Engineer: How does an antibody grip a surface crowded with charged side chains, which water already solvates well? The target is UniProt O27280, with this sequence: MDSMNVPEVLEIKRIVEESESVKTFIFSWDFRREVRPGQFVMVWDFRDEKPMSVSLIDPVRSEIGISIRRVGEFTDRVHGLSEGDLLGIRGPYGRGFELMGRDILLVGGGIGMAPLAALADEATARGMRVDALVAARTADELLFLDRLEAAGVNISTCTDDGSCGFKGFAHERLLTLEENHDMAAVCGPEPMMFQVMRILDERDVPAQLSLERYMKCAVGICGQCCLDDTGFRVCAEGPVFWSQELSRVREFGRYRRDPAGRRVPW

The starting antibody Fv is: VH: QVQLVQSGAEVKKPGSSVKVSCKASGGTFRSYAISWVRQAPGQGLEWMGRIIPRFGKANYAQKFQGRVTITADKSTSTAYMELSSLRSEDTAVYYCARDDQYEGYFDPWGQGTAVTVSS VL: DIQMTQSPSSLSASVGDRVTITCRASQSISSYLSWYQQKPGKAPKLLIYAASSLQSGVPSRFSGSGSGTDFTLTITSLQPEDFATYYCQQSYDTPQTFGQGTKVEIK

Computed backbone of the complex, before any changes:
């Protein structure tokens, strides 16, 4: 049996309130199951199961943190839980981020900052210089700012409404930033990631981007997470892809598919 | 930097109540909590409770349950601690402090509010 | 409640001395332990969090170590401004609790 393809029932040890709509749930974790930034877990509330990004990886304390945005019935139920309550967790799954060089740029939109916060912790622990561009619609939705600052990350912010930092989109802010990074890691709304990828490709900055697709099995057998053109399975070959891998995917950043398989514009 | 500024010293009679304010200066409340800690003369530090001001959710030490009420006003970046049914043992300096939700350390602290309860 | 016991309750030392203060938790608190300095009439000041992480702006002569139940604050070369009372604090469980304090006095 593949290691931990069934959910392990774990107690919520601590809940961190990140914003009005985002909470981080912290659990004890046996790190014989290694976890890398950018990998995901399937969270089971005993009714339904959804993929969630790991945002905190602490082998010293034997803890992981999973950040969850309230967006529907499943996440509403999970947000209603308290410390001491139980959740099922299976995984981790997928390919995480790879670090290279000495200077890294993180570009995160909304909840997409969750896996990047975990990556920032690893990068700073390796002695890398970390710059983060943190984007949201409003100042109240900017995530992990205090945590990133405490880790020594150099933060730039942008908000759609201008309530904090640069007024505008992440890719617009990126055009005004230094171009001297060895790599970038990008996670957020797919249209944002597409625009950011184009800029980073033109600048010849190696970039890794984390994609979200509908998932059922999380182990690559059901095909629900496949990308058009290549057949890459987000749960198996991703969720983290190099920009070069994505440049051959016409779907990326242009449209999505609903659960019935119809093309829907972004 | 965020600075916490507290209301001034108070002298109260037994049986009355006191309400201490704690205003964030140089910034606004974020996702961190505000804790209240007291120190009786010549004594150590005693945690009373906390609030996450953005969400209005408060927790209290069992010792103070029923006597302490902690609230916050997000629009003014101010937290409040009200202690009722005061006794002479409640004579102390009352501090507010920013409470990190991940690590649970307190930084920064307010300057403290001396409360004297005497007949 | 988790009880925090500091040792010693007071000590006398000279400038330049190495000073060690210990803190013991009544149960394991992992590394959820912070150290504070307090001077008379002043609020406490954070020195160390997460057992061993030095707060920004705190001199490197301060260091913390330990995990589980036993923790140590060390000052490697005591300075005149270091004469104060020191407290440990656990944040593993509610209510958060402090040690009784260690007063460091000039000899």
């Amino acid at each position: 049996m593949d290691s931990m393809n069934v959910p392990e029932v774990l107690e919520i040890k601590r809940i961190v309130e990140e914003s009005e709509s985002v909470k981080t749930f912290i659990f004890s974790w046996d790190f014989r199951r290694e976890v890398r930034p950018g990998q995901f877990v399937m969270v089971w509330d005993f009714r339904d199961e959804k993929p969630m990004s790991v945002s905190l990886i602490d082998p010293v304390r034997s803890e992981i943190g999973i950040s969850i945005r309230r967006v529907g019935e499943f996440t509403d139920r999970v947000h209603g839980l308290s410390e001491g309550d139980l959740l099922g967790i299976r995984g981790p799954y997928g390919r995480g981020f790879e670090l290279m060089g000495r200077d890294i740029l993180l570009v995160g939109g909304g909840i997409g900052m969750a896996p990047l916060a975990a990556l920032a912790d690893e990068a700073t622990a390796r002695g890398m210089r970390v710059d983060a561009l943190v984007a949201a619609r409003t100042a109240d939705e900017l995530l992990f700012l205090d945590r990133l600052e405490a880790a020594g990350v150099n933060i730039s912010t942008c908000t759609d409404d201008g309530s904090c930092g640069f007024k505008g989109f992440a890719h617009e802010r990126l055009l005004t930033l230094e171009e001297n990074h060895d790599m970038a890691a990008v996670c957020g709304p797919e249209p944002m990631m597409f625009q950011v990828m184009r800029i980073l490709d033109e600048r010849d900055v190696p970039a890794q981007l984390s994609l979200e697709r509908y998932m059922k099995c999380a182990v690559g057998i059901c095909g629900q997470c496949c990308l058009d053109d290549t057949g890459f399975r987000v749960c198996a070959e991703g969720p983290v892809f190099w920009s070069q891998e994505l440049s051959r995917v016409r779907e990326f950043g242009r449209y999505r598919r609903d659960p019935a398989g119809r093309r829907v514009p972004w | 930097q965020v600075q916490l500024v507290q209301s001034g010293a108070e002298v109260k009679k037994p049986g009355s109540s006191v309400k201490v304010s704690c205003k964030a200066s140089g910034g606004t409340f974020r996702s961190y909590a505000i804790s209240w800690v007291r120190q009786a003369p010549g004594q150590g530090l005693e945690w009373m409770g906390r609030i996450i001001p953005r969400f209005g959710k408060a927790n209290y030490a069992q010792k103070f349950q029923g006597r302490v009420t902690i609230t916050a006003d997000k629009s003014t970046s101010t937290a409040y601690m009200e202690l009722s049914s005061l006794r002479s043992e409640d004579t102390a300096v009352y501090y507010c402090a920013r409470d990190d939700q991940y690590e649970g350390y307190f930084d920064p602290w307010g300057q403290g509010t001396a409360v004297t309860v005497s007949s | 409640d988790i009880q925090m016991t500091q040792s010693p309750s007071s000590l006398s030392a000279s400038v330049g001395d190495r000073v060690t203060i210990t803190c013991r938790a009544s149960q394991s608190i992992s590394s959820y332990l912070s150290w504070y300095q307090q001077k008379p009439g002043k609020a406490p000041k954070l020195l160390i969090y997460a057992a061993s992480s030095l707060q920004s702006g705190v001199p490197s002569r301060f260091s913390g170590s330990g995990s589980g139940t036993d923790f140590t604050l060390t000052i490697t070369s005591l300075q005149p401004e270091d004469f104060a009372t020191y407290y440990c604090q656990q944040s593993y469980d509610t209510p958060q609790t402090f040690g009784q304090g260690t007063k460091v006095e000039i000899k």

Analyst: It needs to replace that water with complementary partners. Every structure and outcome here is computed rather than measured. H: and L: mark the binder's heavy and light chains, each numbered sequentially; target residues have no prefix.

Engineer: Would T to I at position H:28 with Q to R at L:96 beat the starting design?

Analyst: Probably not; it is predicted to fall short. H:I28 gains contact with L145 and C164, but elsewhere H:Q101 loses its hydrogen bond to E17's backbone. Neither mutation can be blamed alone.

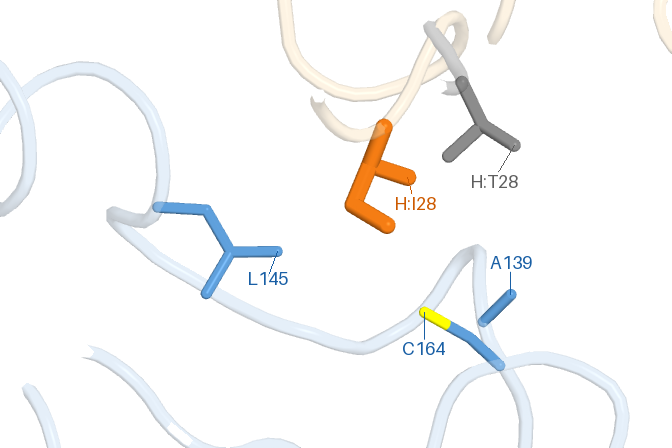
T to I at H:28 near A139, L145 and C164, with the old side chain gray, the new orange and target residues blue. The close-ups each come from a single predicted structure, whose polar contacts are dashed; only those that persist from model to model count as bonds in the text.

Engineer: Is S to W at H:31 with A to W at L:50 better or worse?

Analyst: Far worse, as modelled. The original residues touch E18 and graze R61, respectively. Two bulky rings may not fit, though the candidate cannot be placed reliably.

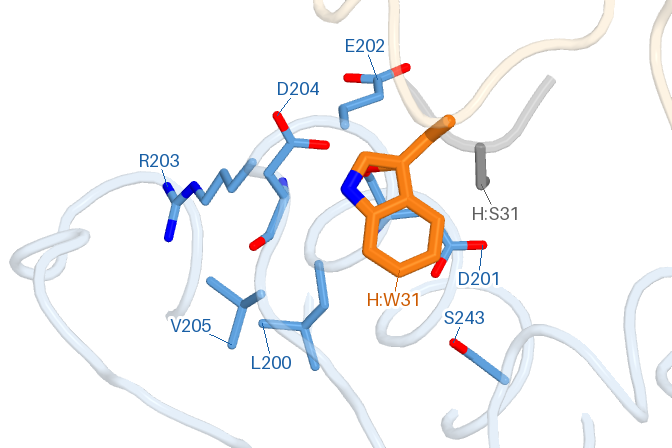
S to W at H:31, with the old binder overlaid on the new pose, near target residues L200 to V205.

Engineer: After S to N at L:34 and Q to R at L:96, does it attach better?

Analyst: Yes, predicted attachment improves, making this the baseline. Neither original residue has a steady contact, and L:R96 only adds a like charge near R14, so the contacts don't explain the gain.

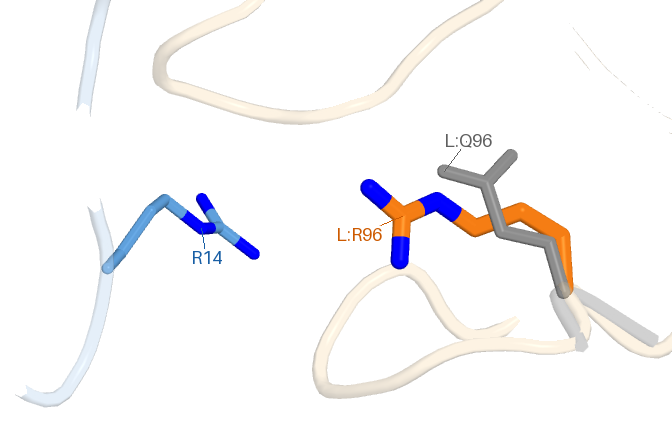
Q to R at L:96 beside target R14.

Engineer: Suppose we introduce F to N at H:55 and Q to H at H:101. What happens?

Analyst: Predicted binding weakens sharply, and the pose is uncertain. In the baseline, H:F55 rests against E17 and S19, while H:Q101 touches V16 and hydrogen-bonds to E17's backbone. Changing both may release that strand.

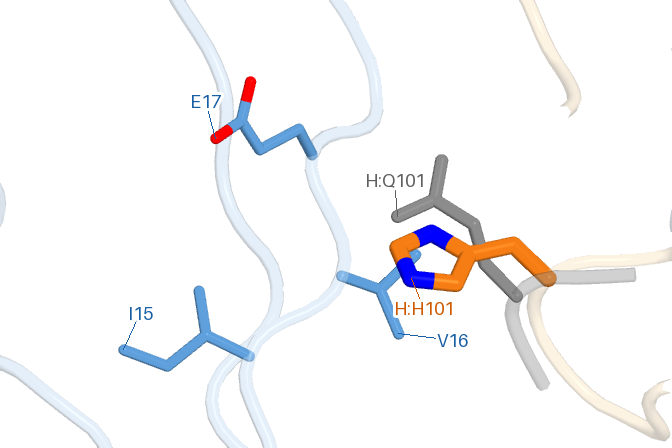
Q to H at H:101 beside target I15, V16 and E17.

Engineer: Does S to T at H:31 with N to S at L:34 gain or lose affinity?

Analyst: It gains predicted affinity and becomes the baseline. H:T31 keeps serine's hydrogen bond to D146, while H:R30 gains contact with D146 and a salt bridge to E149. Threonine's branching might steady the loop, but reverting L:34, which has no steady contact, could also contribute.

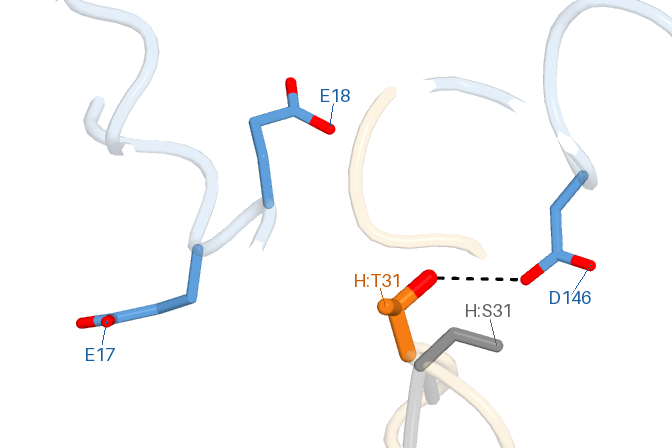
S to T at H:31 near target E17, E18 and D146.

Engineer: Would T to S at H:31 with S to D at L:91 beat that baseline?

Analyst: Probably not; it is expected to fall far short. H:S31 still bonds to D146, and L:D91 gains a salt bridge to R14. However, the pose shifts and H:R30 loses E149, possibly outweighing the new pair.

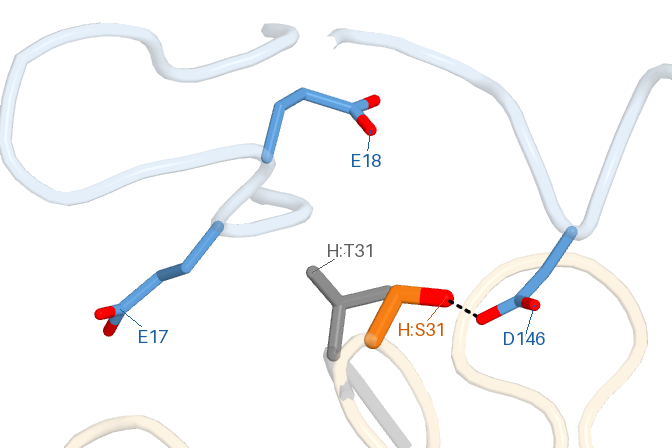
T to S at H:31 near target E17, E18 and D146.

Engineer: I'm considering T to S at H:31, plus S to N at both L:30 and L:31. Better or worse?

Analyst: Neither; predicted binding is about the same, so the baseline stays. H:S31 holds D146, and both asparagines hydrogen-bond to R61, which L:S30 only grazes. Losing H:R54's salt bridge to D140 may offset that.

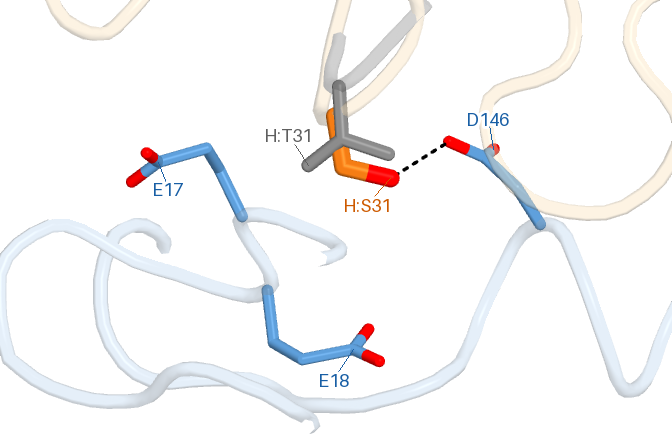
T to S at H:31, shown with target E17, E18 and D146.

Engineer: After K to R at H:57 and S to T at L:56, does it attach better?

Analyst: No, it is modelled about as before, and neither is kept. Arginine preserves lysine's salt bridge to E17 but approaches the positive K23. L:56 has no steady contact either way.

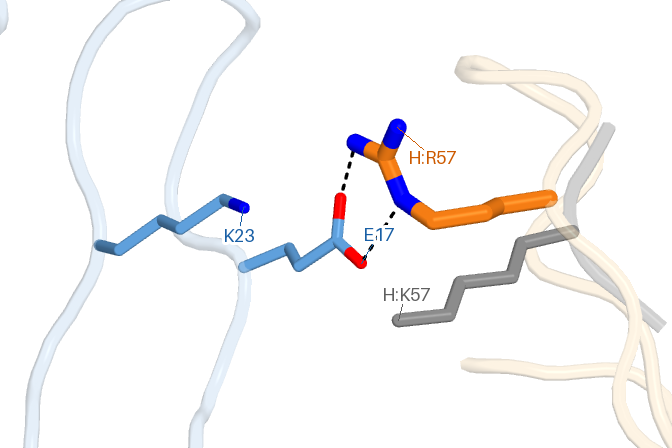
K to R at H:57 near target E17 and K23.

Engineer: Suppose we make T to S at H:31 and F to L at H:55?

Analyst: Little change is predicted, so the baseline stands. H:S31 only brushes D146 here, while leucine covers E17, S19 and E20 as phenylalanine does. That suggests H:55 needs no aromatic ring.

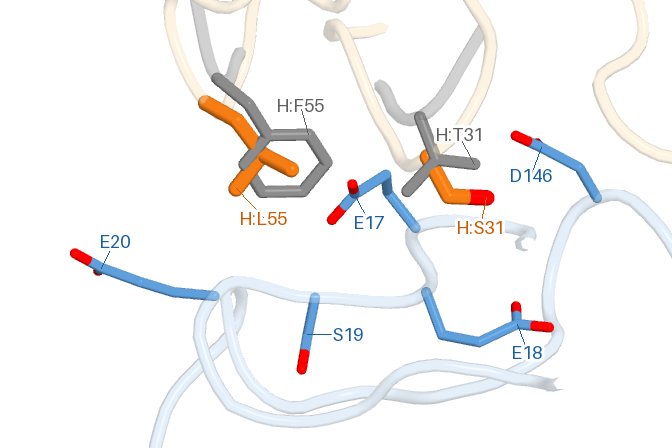
F to L at H:55 and T to S at H:31, with target residues E17 to E20 and D146.

Engineer: Does R to N at H:30 gain or lose affinity?

Analyst: It loses much of its predicted affinity, and no reliable pose emerges. Arginine forms salt bridges with D146 and E149; short, neutral asparagine presumably cannot hold this acidic patch. With a single mutation, the loss traces to this position.

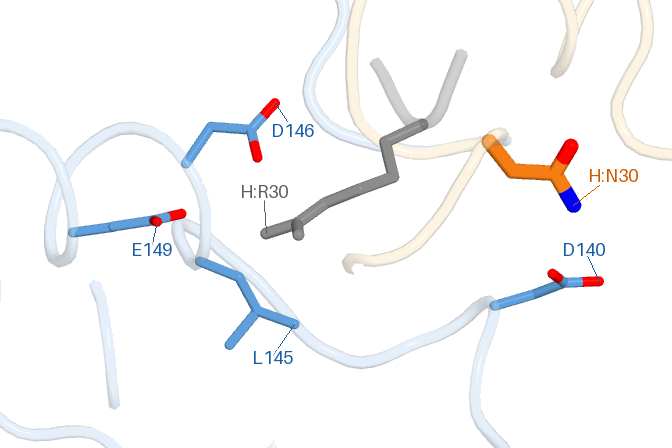
R to N at H:30 near target D140, L145, D146 and E149.

Engineer: If built, would A to G at H:33 beat the baseline?

Analyst: Most likely, yes; the prediction improves, and glycine carries forward. Neither residue steadily touches the target, and H:R54 loses its D140 salt bridge, so contacts offer no explanation. Removing the methyl might let the loop settle differently.

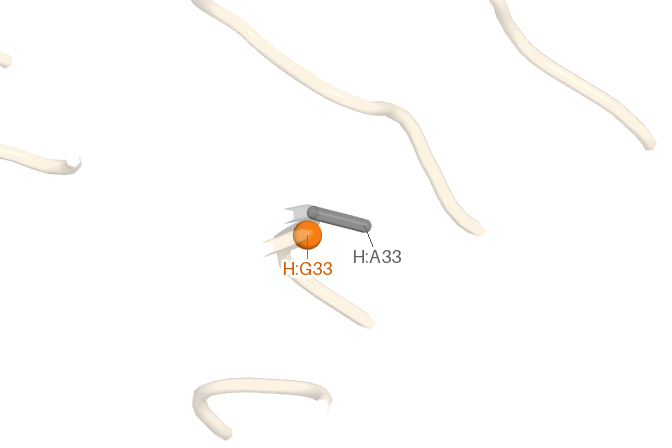
A to G at H:33, with no target residue close enough to draw.

Engineer: If I order Y to N at H:105, should I expect better or worse binding?

Analyst: Neither; expect about the same, so tyrosine stays. Neither residue engages the target steadily, which may explain the tolerance.

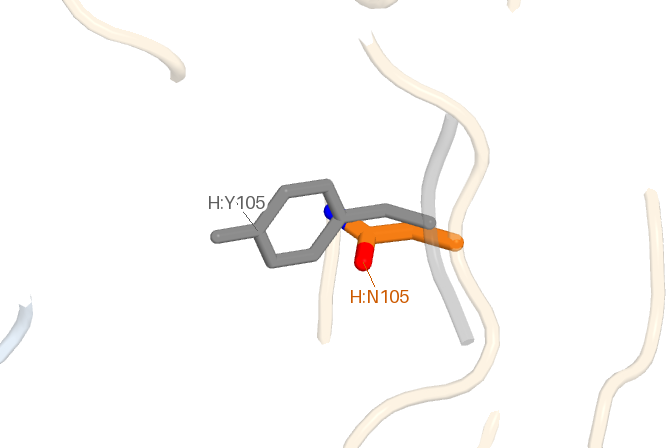
Y to N at H:105, with no target residue close enough to draw.

Engineer: After T to S at H:31, G to A at H:33 and R to Y at L:96, does it attach better?

Analyst: No, predicted attachment is far poorer. H:31 loses its hydrogen bonds to D146, and L:Y96 removes a like charge near R14 but scarcely reaches it. Undoing the helpful glycine plausibly contributes too.

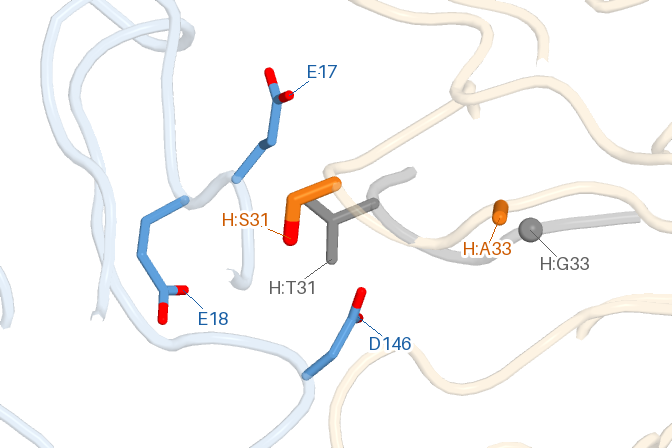
T to S at H:31 and G to A at H:33, with target E17, E18 and D146.

Engineer: Suppose T to S at H:31 and G to A at H:33 come with F to W at H:55 instead?

Analyst: Modelled binding again weakens greatly. Tryptophan contacts E17 and K23 rather than E17 and S19, H:31 loses its D146 bonds, and H:R30 loses both salt bridges. The shared reversions may unsettle this loop, so tryptophan's own effect is unclear.

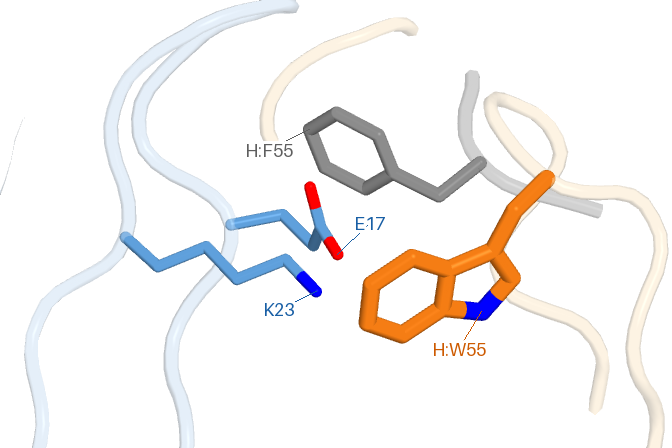
F to W at H:55 near target E17 and K23, with the old binder overlaid on the new pose.

Engineer: Does combining F to T at H:55, S to N at L:30 and D to Y at L:93 gain or lose affinity?

Analyst: It gains slightly in predicted affinity, and all three enter the baseline. The smaller H:T55 keeps S19 but leaves E17, while H:R54 gains contact with S19 and E18's backbone. L:N30 adds a hydrogen bond to R61's backbone, and L:93 still has no steady partner. The credit cannot be divided among them.

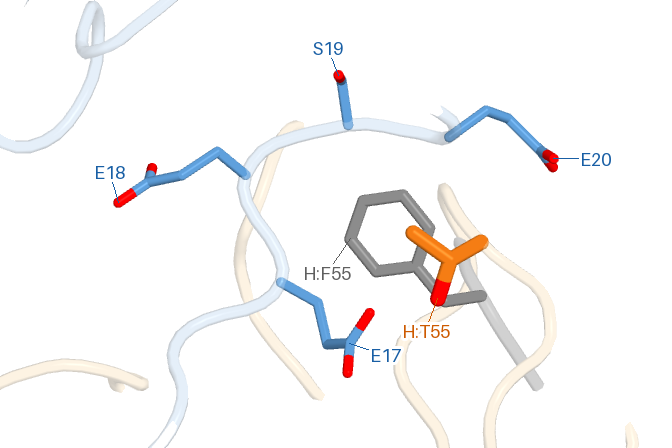
F to T at H:55 beside target E17, E18, S19 and E20.

Engineer: Would I to H at H:52, Q to M at H:101 and Y to W at L:92 beat that baseline?

Analyst: Probably not; predicted binding falls far short. H:H52 trades packing against E17 for a bond to its backbone, and L:W92 leans more firmly on R14. But methionine lacks glutamine's amide and loses its E17 hydrogen bond, while H:R30 releases D146. Those losses may dominate.

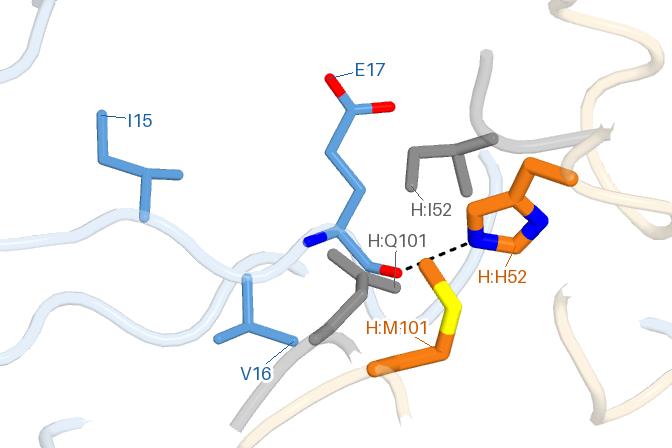
Q to M at H:101 and I to H at H:52, with target I15, V16 and E17.

Engineer: Consider T to R at H:31, Q to R at H:101 and Y to E at L:32. Better or worse?

Analyst: Far worse by prediction, with no dependable placement. The original residues hydrogen-bond to D146, to E17's backbone, and to R14 and E63, respectively. Added charges apparently cannot replace those fitted contacts.

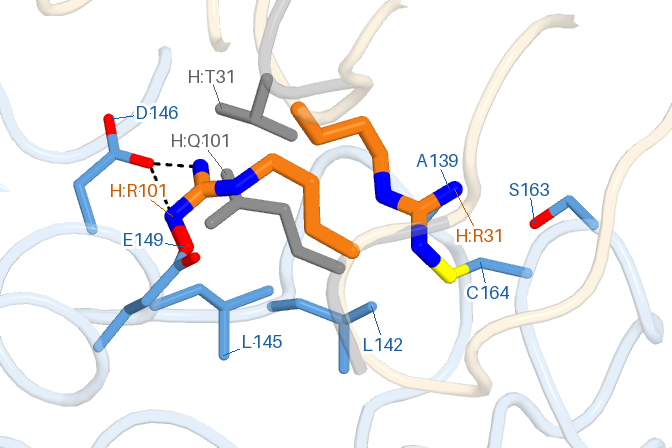
Q to R at H:101 and T to R at H:31, with the old binder overlaid on the new pose, near target L145, D146 and E149.

Engineer: Which design is best overall?

Analyst: The one carrying H:T31, H:G33, H:T55, L:N30, L:Y93 and L:R96. It has a confidently modelled interface and is predicted to bind far better than the start: VH: QVQLVQSGAEVKKPGSSVKVSCKASGGTFRTYGISWVRQAPGQGLEWMGRIIPRTGKANYAQKFQGRVTITADKSTSTAYMELSSLRSEDTAVYYCARDDQYEGYFDPWGQGTAVTVSS VL: DIQMTQSPSSLSASVGDRVTITCRASQSINSYLSWYQQKPGKAPKLLIYAASSLQSGVPSRFSGSGSGTDFTLTITSLQPEDFATYYCQQSYYTPRTFGQGTKVEIK

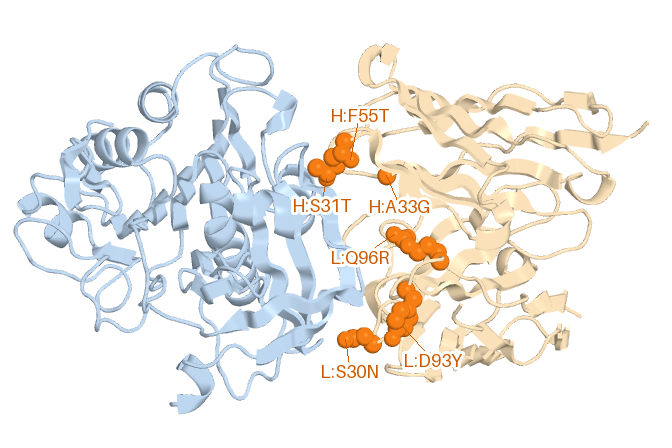
The final complex, with the target pale blue, the binder pale orange and side chains that differ from the start as orange spheres.

Engineer: What does this target want from a binder?

Analyst: The predictions favor a long, positive arginine at H:30 against D146 and E149, a small hydroxyl side chain at H:31, and glycine at H:33. Along the target strand, they favor glutamine at H:101 for E17's backbone, and accept lysine or arginine at H:57 and phenylalanine, leucine or threonine at H:55.

The favored interface also sets H:Y102 against V16, I26 and R147, H:E103 and L:N30 against R61, and L:Y32 between R14 and E63, although none is tested alone. The predictions discourage giving up H:R30, and disfavor combinations that put bulk at H:31, replace H:Q101, or win a new contact while loosening the hold on the acidic patch.